User: An arginine on this target, a thioesterase from an Acidobacteriota bacterium, is touched by both chains of an antibody Fv.

Target: MFEGIRVGIHGEKSTEVTNDLTIRTHDENLPAVLSTPAMIYLMEVAASETMHPFLPEGHISVGVEVNIRHLAATPMGDTVIAKATVIEAADNIVKFEVEAHDSRGLVGSGTHTRAALDLDRFKTGLKKRTTRW

Starting Fv: VH: EVKLEESGAELVRPGASVTLSCAASGYTFTDFALHWVKQPPVGGLEWIGTLVPLFDKTAYNQNFKGRATLTADKSSSTAYMELRSLTSEDSAVYYCTRLAMPSLGKDSEDDMDYWGQGTSVTVSS VL: DIQMTQSPSSLSASLGGKVTITCQSSQDIEYISGWYQHKPGKGPRLLIHYGDILEPDIPSRFSGSGSGRDYSFSISNLEPEDTATYYCLQATFSSSTFGAGTKLELK

Backbone model:
């Protein structure tokens, strides 16, 4: 579909696990370990940033599916690195294999699917959904 | 059975380079980071660097930056450490290790440390 | 980067006694990664994982505790085999750090 988005293109994103990224934000009595939503967010950013340079001007990508397992807990103070690799690309749909790793090993893996969209057409569609009759 | 098998002892001259190997078996090589640790004859344990085979990423202790290079061959599940510009202060035992990683209830073997047997490097004139 | 300050550098103690070793991190962490025993001629041996979890086959006379920046490791009912150097470890991707070590000798 979009030129340059091919199987095997990849990118990475990392973060230090700070308290605000941990499940302690839900309850002070929980251990300060990276939350599943924060891990998935990091993987999504890795995927989004990987495909963005290949999009035509005026296009964005949006997430449409996540299918991810959280395999191990990462304590506050460690670093998590996420990698997103294109494994399928057809029409405006790009599917990624996503993986996350800390100082000890693989902490998450799965797939993430994104759609490339014309931003102006997307904004127009949003207005139609919010317009009252 | 998880095993880390290190290469044999090295006797080298000052100024030379050495490459040590760490062959991993019994687990999925790309699922874990590997760490390299120096044990000098006098003094404490010193972390050298971390290798993440899955991402081909490395990080190094400042004391070894520019002199140490960590690499991996995923097809043979083997990690390597090259140490350059050797001096007598580099005479030590060098370990590779896979640190314990308590998983979310999956594999008990992930809960254990595994260390290589150590490689002795002697730097002599 | 997280730094670990371990104290004391050495200890002498009597058989059957108790010793306590401390590590202080330079910033708040959730758990110290591990406490290690190191004897000459052998590789380091993990005793306690994630602050207070004993490894298999490690006697309950070894214990760990702490939170925030202050962590401690204790051995009670000291035995001759406990003569060793002990290290804390904080593992991170970019700056894993051993404490400087504590040499334990029994009288």
């Amino acid at each position: 579909m979009f030129e340059g988005i091919r199987v095997g293109i990849h990118g990475e994103k990392s973060t230090e696990v700070t308290n605000d990224l941990t499940i302690r934000t839900h309850d002070e009595n929980l251990p300060a370990v990276l939350s599943t939503p924060a891990m998935i967010y990091l993987m999504e950013v890795a995927a989004s940033e990987t495909m963005h340079p290949f999009l035509p001007e005026g296009h964005i990508s949006v997430g449409v599916e996540v299918n991810i397992r959280h395999l191990a807990a990462t304590p506050m103070g460690d670093t998590v690195i996420a990698k997103a690799t294109v494994i399928e690309a057809a029409d405006n749909i790009v599917k990624f294999e996503v993986e996350a790793h800390d100082s000890r090993g693989l902490v998450g893996s799965g797939t993430h699917t994104r759609a490339a969209l014309d931003l102006d057409r997307f904004k127009t569609g949003l207005k139609k959904r919010t317009t009252r009759w | 059975e998880v095993k880390l098998e290190e290469s044999g002892a090295e006797l080298v001259r000052p100024g030379a380079s050495v490459t040590l190997s760490c062959a991993a078996s019994g687990y999925t090589f790309t699922d874990f980071a590997l760490h390299w640790v120096k044990q000098p004859p006098v003094g404490g344990l010193e972390w050298i660097g971390t290798l993440v085979p899955l991402f081909d990423k490395t990080a190094y202790n400042q004391n070894f930056k520019g002199r140490a290079t960590l690499t991996a061959d995923k097809s043979s599940s083997t990690a390597y450490m090259e140490l350059r510009s050797l001096t007598s202060e580099d005479s030590a035992v060098y370990y590779c290790t896979r640190l314990a990683m308590p998983s979310l209830g999956k594999d008990s073997e992930d809960d254990m440390d595994y260390w290589g047997q150590g490689t002795s490097v002697t730097v002599s004139s | 980067d997280i730094q670990m300050t371990q104290s004391p550098s050495s200890l002498s103690a009597s058989l059957g006694g108790k010793v306590t070793i401390t590590c202080q991190s330079s910033q708040d962490i959730e758990y110290i990664s591990g406490w290690y025993q190191h004897k000459p001629g052998k590789g380091p041996r993990l005793l306690i994982h994630y602050g207070d979890i004993l490894e298999p086959d490690i006697p309950s006379r070894f214990s760990g505790s702490g939170s925030g920046r202050d962590y401690s490791f204790s051995i009670s009912n000291l035995e001759p085999e406990d003569t060793a150097t002990y290290y804390c470890l904080q593992a991170t991707f970019s700056s894993s750090t051993f404490g400087a070590g504590t040499k334990l000798e029994l009288k």

How is it held?

Reply: That is target R104, in a loop met by heavy A33, L99, A100 and M101 and light S33 and Y50. Numbering runs sequentially along each chain. Every structure here, and every gain, loss or tie, is computed rather than measured.

User: The first mutant combines heavy L54A and M101Q with light T92Y and F93P. Heavy L54 rests on target E99 and H101, and M101 on target A72, R104 and G105. Light T92 grazes target G77, D78 and S103, while F93 touches target I81 and hydrogen-bonds through its backbone to D78. Is binding predicted to strengthen or weaken?

Reply: To weaken greatly, with no reliable pose. Proline might disrupt the backbone bond to target D78, but the four mutations cannot be separated.

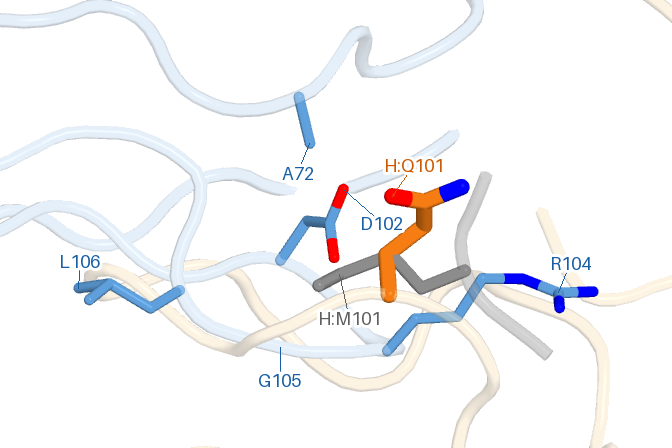
Heavy M101Q overlaid on the starting pose near target A72, R104 and G105, with the old side chain gray, the new orange and target residues blue. These views use one predicted model apiece and draw its polar contacts as dashes; the text goes by what most predictions agree on, which may be fewer bonds.

User: Heavy S103 brushes target L71 and A72. Heavy L104 lies against those and target H70, with a backbone bond to L71. Do heavy S103N and L104I hurt binding?

Reply: No, predicted binding is essentially unchanged. Both keep their contacts, probably because backbone pairing tolerates a similar side chain, though two light-chain contacts elsewhere lapse. The starting design remains the current lead.

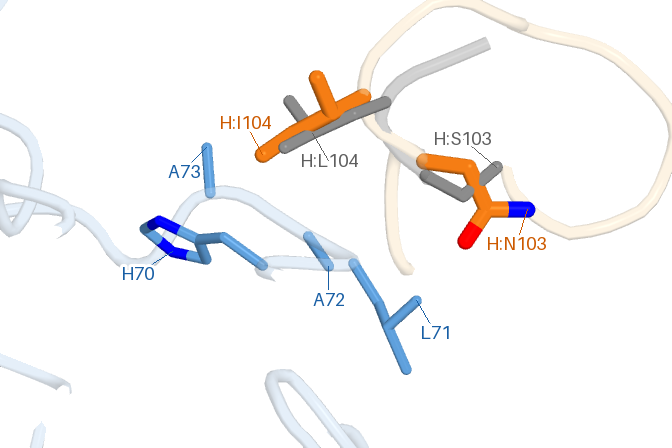
Heavy L104I and S103N beside target H70, L71 and A72.

User: I only have budget for improvements. Do heavy L54A and light T92Y alone qualify, replacing the leucine on target E99 and H101 and the threonine near target G77, D78 and S103?

Reply: They qualify; predicted binding rises sharply, making this the current lead. Heavy A54 keeps target H101. Light Y92 lies across target G77 and D78 and hydrogen-bonds to the M76 backbone. Tyrosine's reach and flat ring plausibly suit this exposed backbone, though the alanine may contribute.

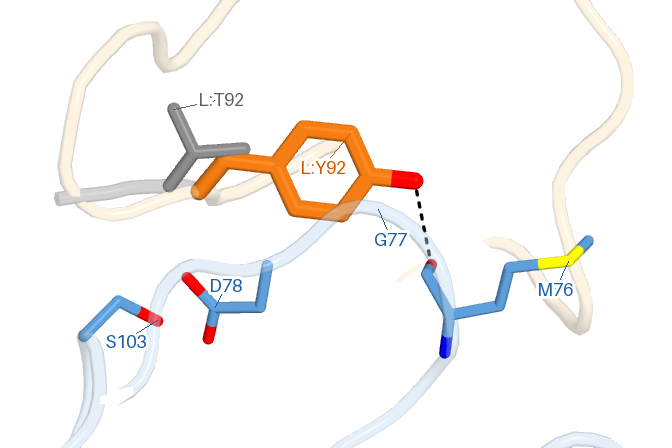
Light T92Y beside target M76, G77 and D78.

User: Which way does affinity move with heavy M101S and light Y92T, replacing the methionine on target A72, R104 and G105 and that new tyrosine on M76 through D78?

Reply: Steeply downward, by prediction. Heavy S101 reaches only target R104, and light T92 only target D78. Both side chains seem too short to cover their patches.

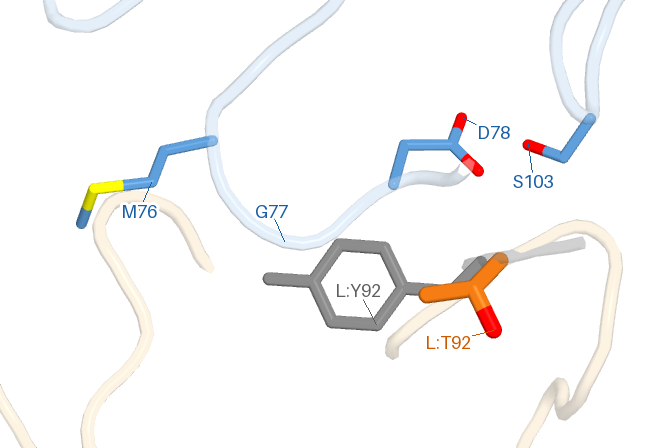
Light Y92T beside target M76, G77 and D78.

User: Heavy F55 covers target I81, K83, E99 and H101, and heavy L104 lines target H70 through A72. Light Y31 touches target P75, and light Y50 skims R104. Would heavy F55H and L104V with light Y31W and Y50R count as affinity-maturing?

Reply: No, predicted affinity erodes badly, and no dependable pose emerges. Histidine offers less nonpolar surface than phenylalanine, and the new arginine could repel target R104, but neither explanation is isolated.

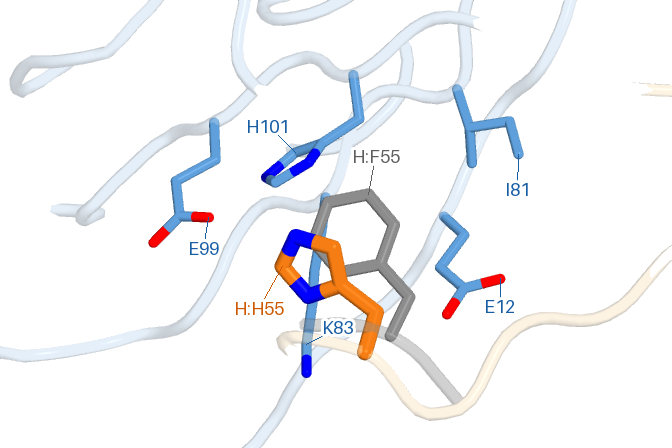
Heavy F55H overlaid on the lead's pose near target I81, K83, E99 and H101.

User: Does binding survive heavy F55W, M101I and L104H with light S33R? The heavy residues sit on the patches around target I81, G105 and L71, respectively, and light S33 hydrogen-bonds to target R104.

Reply: No, it is predicted to weaken severely, with the placement uncertain. Again an arginine is introduced near target R104, although three reshaped hydrophobic contacts could equally be responsible.

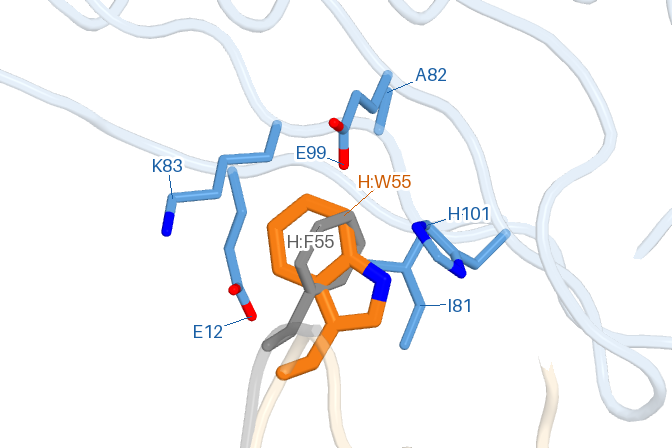
Heavy F55W beside target I81, K83, E99 and H101.

User: Heavy M101 spans target A72, R104 and G105, while light D28 just reaches target M76. Are heavy M101T and light D28L predicted to strengthen or weaken binding?

Reply: To weaken it greatly, leaving no trustworthy pose. Like serine, threonine may be too short at heavy 101, though light D28L could also matter.

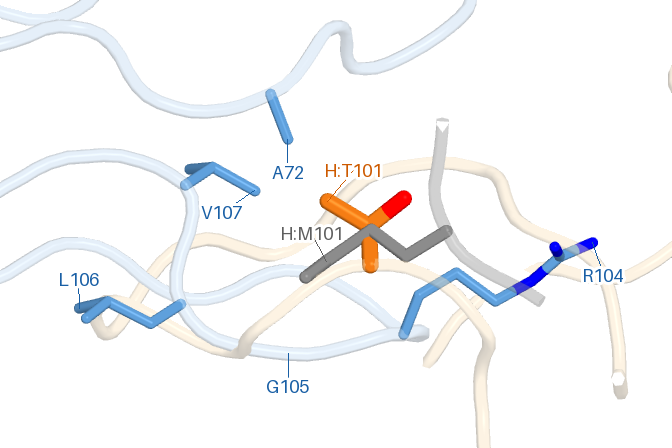
Heavy M101T overlaid on the lead's pose near target A72, R104 and G105.

User: Heavy V52 leans on target H101, and light Y92 covers target M76 through D78. Do heavy V52H and light Y92I hurt?

Reply: Yes, predicted binding suffers heavily, and the model cannot settle on a pose. Isoleucine lacks tyrosine's ring and hydroxyl, and the new histidine may crowd target H101.

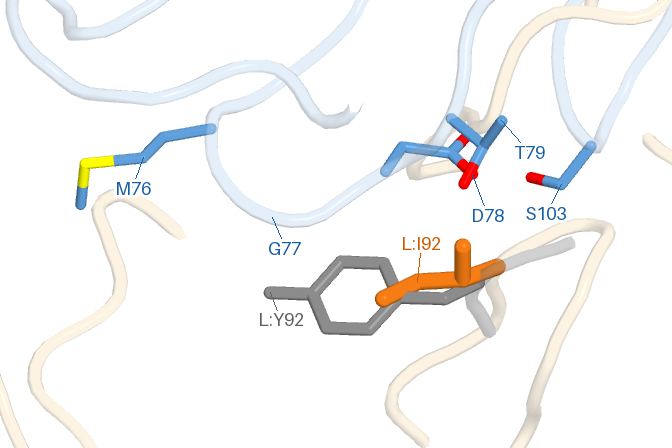
Light Y92I overlaid on the lead's pose near target M76, G77 and D78.

User: Does heavy V52H with heavy K57T earn a place in my budget? The valine touches target H101; the lysine forms a salt bridge with target E12 and touches I81.

Reply: It doesn't; predicted binding plunges, again without a credible pose. Threonine cannot form that salt bridge. Heavy V52H is common to both of these mutants, which makes it suspect without proving it responsible.

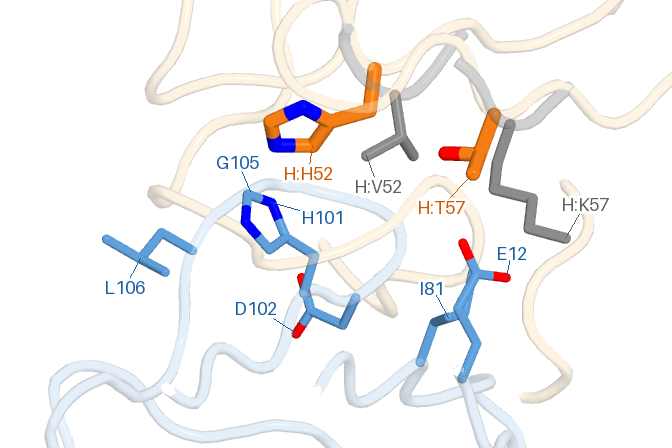
Heavy K57T and V52H overlaid on the lead's pose near target E12, I81 and H101.

User: Where does affinity go with heavy V52I and light A91V? The valine contacts target H101, and the alanine's backbone hydrogen-bonds to target S103.

Reply: Upward in the prediction, so this becomes the current lead. Heavy I52 still meets target H101, while light V91 loses the bond and only brushes target D78, S103 and R104. Slightly larger nonpolar groups may fit more snugly, but the contacts do not explain the gain.

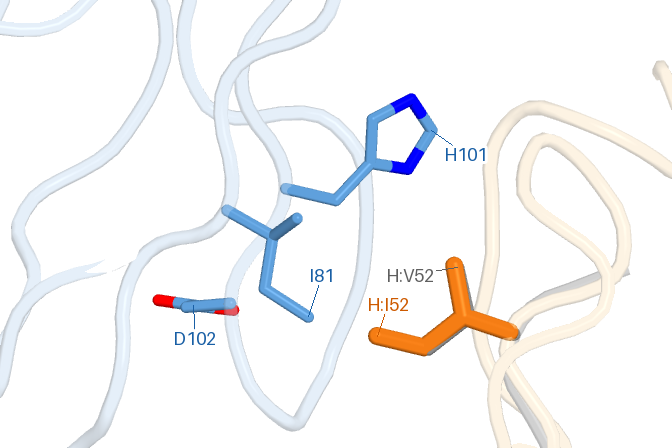
Heavy V52I beside target I81, H101 and D102.

User: Heavy M101 now touches target A72 and R104 through L106, and heavy P102 grazes target A72 and A73. Light F93 bonds to target D78 through its backbone and contacts T79, I81 and S103; light S94 skims target T79. Would heavy M101Q and P102L with light F93Y and S94K mature affinity?

Reply: Yes, predicted affinity improves, and all four carry forward in the current lead. Heavy Q101 keeps target A72 and hydrogen-bonds to the L106 backbone. Heavy L102 nestles against target A73 and pairs with its backbone, plausibly because replacing proline frees an amide hydrogen. Light Y93 and K94 keep their predecessors' contacts.

The new bonds may explain the gain. With the first mutant's other three mutations now in the lead, light F93P looks the likeliest cause of that earlier loss.

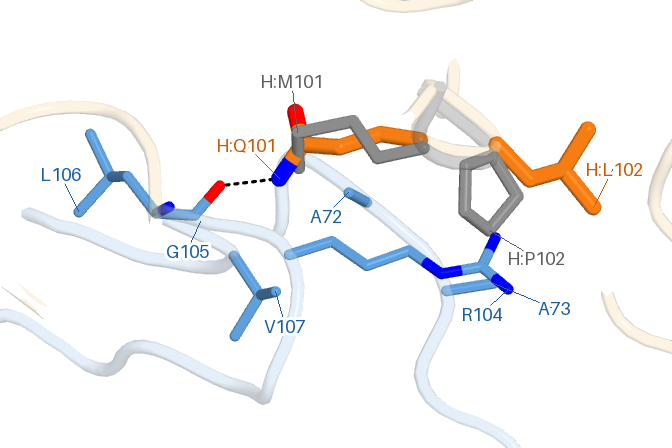
Heavy M101Q and P102L beside target A72, A73 and L106.

User: Light Y31 and K94 make only glancing contact with target P75 and T79, respectively. Does binding survive light Y31D and K94W intact?

Reply: No, the predicted loss is large. Light D31 has no stable contact. Light W94 reaches target I81, D102 and S103, but light Y92 loses target M76 and D78, and heavy I52 loses target H101. The bulky ring may displace its neighbors.

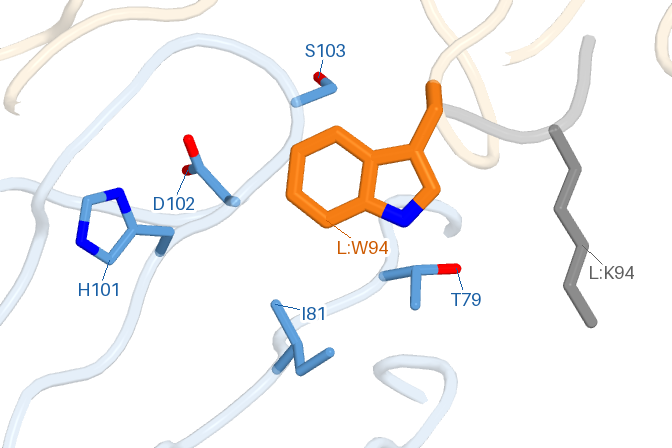
Light K94W near target I81, D102 and S103, with the earlier binder overlaid on the new pose.

User: Heavy T30 skims target H101, and heavy A33 rests on target R104, backbone bonded to backbone. Heavy F55 covers target I81, K83 and H101, and heavy K57 pairs with target E12. Should heavy T30S, A33W, F55D and K57R strengthen or weaken binding?

Reply: They are predicted to weaken it drastically, with no convincing pose. Tryptophan may not fit where alanine approaches so closely, and aspartate gives up the aromatic contact.

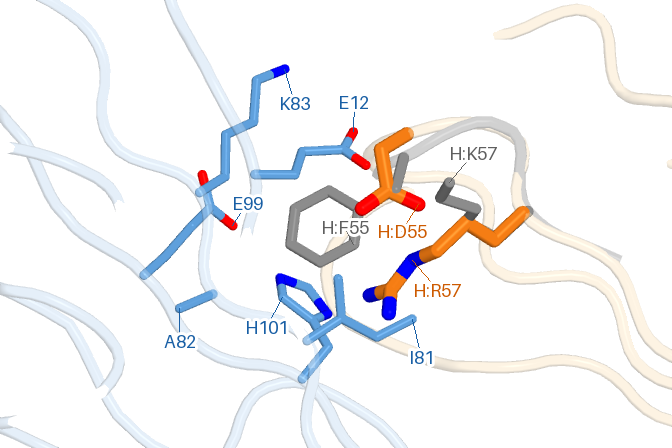
Heavy F55D and K57R overlaid on the lead's pose near target E12, I81, K83 and H101.

User: Light S33 hydrogen-bonds to target R104. Light Y93 has its backbone bond to target D78 and touches T79, I81 and S103. Do light S33P and Y93R hurt?

Reply: Yes, predicted binding falls. Light P33 makes no lasting contact, and light R93 trades the tyrosine's contacts for a salt bridge with target E16. That charge pair apparently cannot offset the losses.

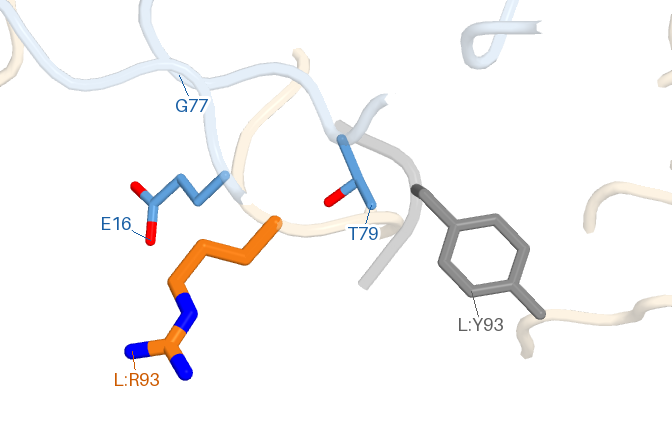
Light Y93R near target E16, G77 and T79, with the earlier binder overlaid on the new pose.

User: Heavy H35 hydrogen-bonds to the backbone of target S103, while light Y50 now lies against target R104 and hydrogen-bonds to it. Do heavy H35T and light Y50E merit my budget?

Reply: They don't; predicted binding drops sharply and the pose is unresolved. Threonine may fall short of target S103, and any attraction between glutamate and target R104 does not rescue the pair.

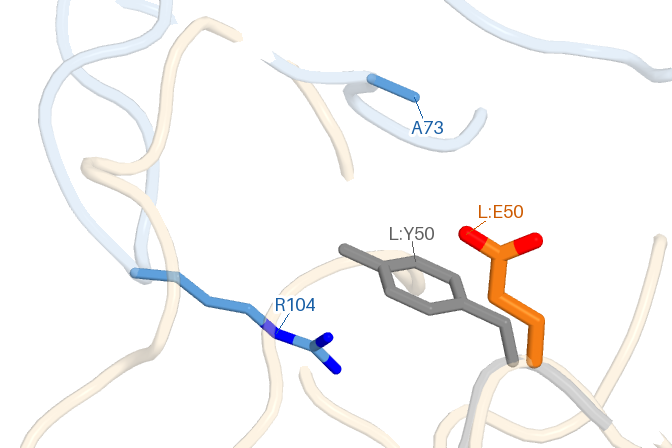
Light Y50E overlaid on the lead's pose near target A73 and R104.

User: Heavy L102 contacts target A73 and pairs with its backbone, and light Y50 holds target R104. Which way does affinity move with heavy L102I and light Y50F?

Reply: Predicted affinity stays put, as does the current lead. Heavy I102 keeps both interactions, while light F50 leaves target R104 for P75. The tyrosine hydroxyl therefore seems dispensable.

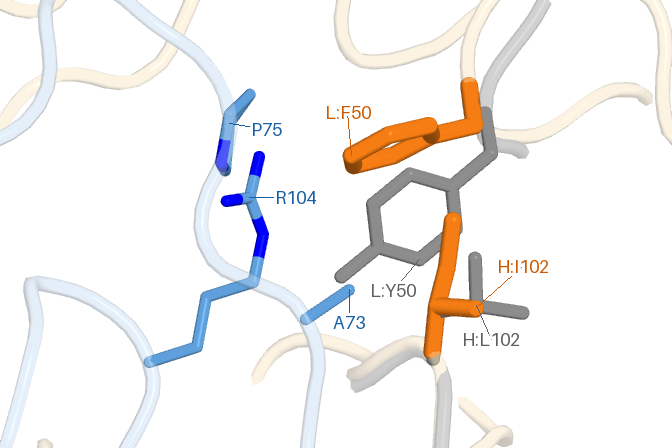
Heavy L102I and light Y50F beside target A73, P75 and R104.

User: Heavy L99 grazes target R104, heavy S103 target L71 and A72, and light Y31 target P75. Light S33 hydrogen-bonds to target R104. Would heavy L99R and S103L with light Y31W and S33E be affinity-maturing?

Reply: No, predicted affinity erodes. Light E33 forms a salt bridge with target R104, light W31 settles on target P75, and heavy L103 remains peripheral. But heavy R99 puts a positive charge beside target R104, and repulsion may outweigh those additions.

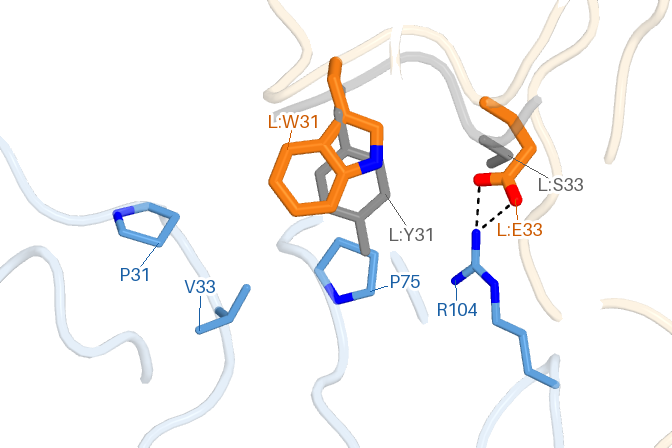
Light Y31W and S33E beside target P75 and R104.

User: Which design is best overall?

Reply: The current lead, with heavy V52I, L54A, M101Q and P102L and light A91V, T92Y, F93Y and S94K. It is predicted to bind far better than the start, with a confidently modelled interface.

Final Fv: VH: EVKLEESGAELVRPGASVTLSCAASGYTFTDFALHWVKQPPVGGLEWIGTLIPAFDKTAYNQNFKGRATLTADKSSSTAYMELRSLTSEDSAVYYCTRLAQLSLGKDSEDDMDYWGQGTSVTVSS VL: DIQMTQSPSSLSASLGGKVTITCQSSQDIEYISGWYQHKPGKGPRLLIHYGDILEPDIPSRFSGSGSGRDYSFSISNLEPEDTATYYCLQVYYKSSTFGAGTKLELK

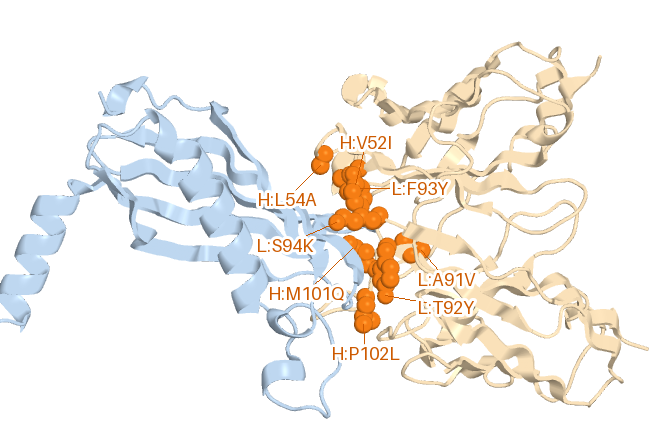
The final complex, with the target pale blue, the binder pale orange and side chains that differ from the start as orange spheres.

User: What does this target want from a binder?

Reply: The predictions favor extensive backbone pairing. Heavy D31, A33, L102 and L104 meet the backbone of target L106, R104, A73 and L71, respectively, while heavy H35 and Q101 hydrogen-bond to that of target S103 and L106. Heavy 101 seems to need a long, unbranched side chain, while heavy 102 and 104 accept leucine or isoleucine.

They also favor tyrosine at light 92 over target M76 through D78, an aromatic at light 93, and nonpolar heavy I52, A54 and F55 around target H101. Salt bridges persist from heavy K57 to target E12 and light E30 to target R24, and neutral light S33 and Y50 flank target R104.

They disfavor positive charge near target R104, histidine at heavy 52, proline at light 93, and tryptophan at heavy 33 or light 94. Every mutant combines mutations, so these individual preferences remain inferences.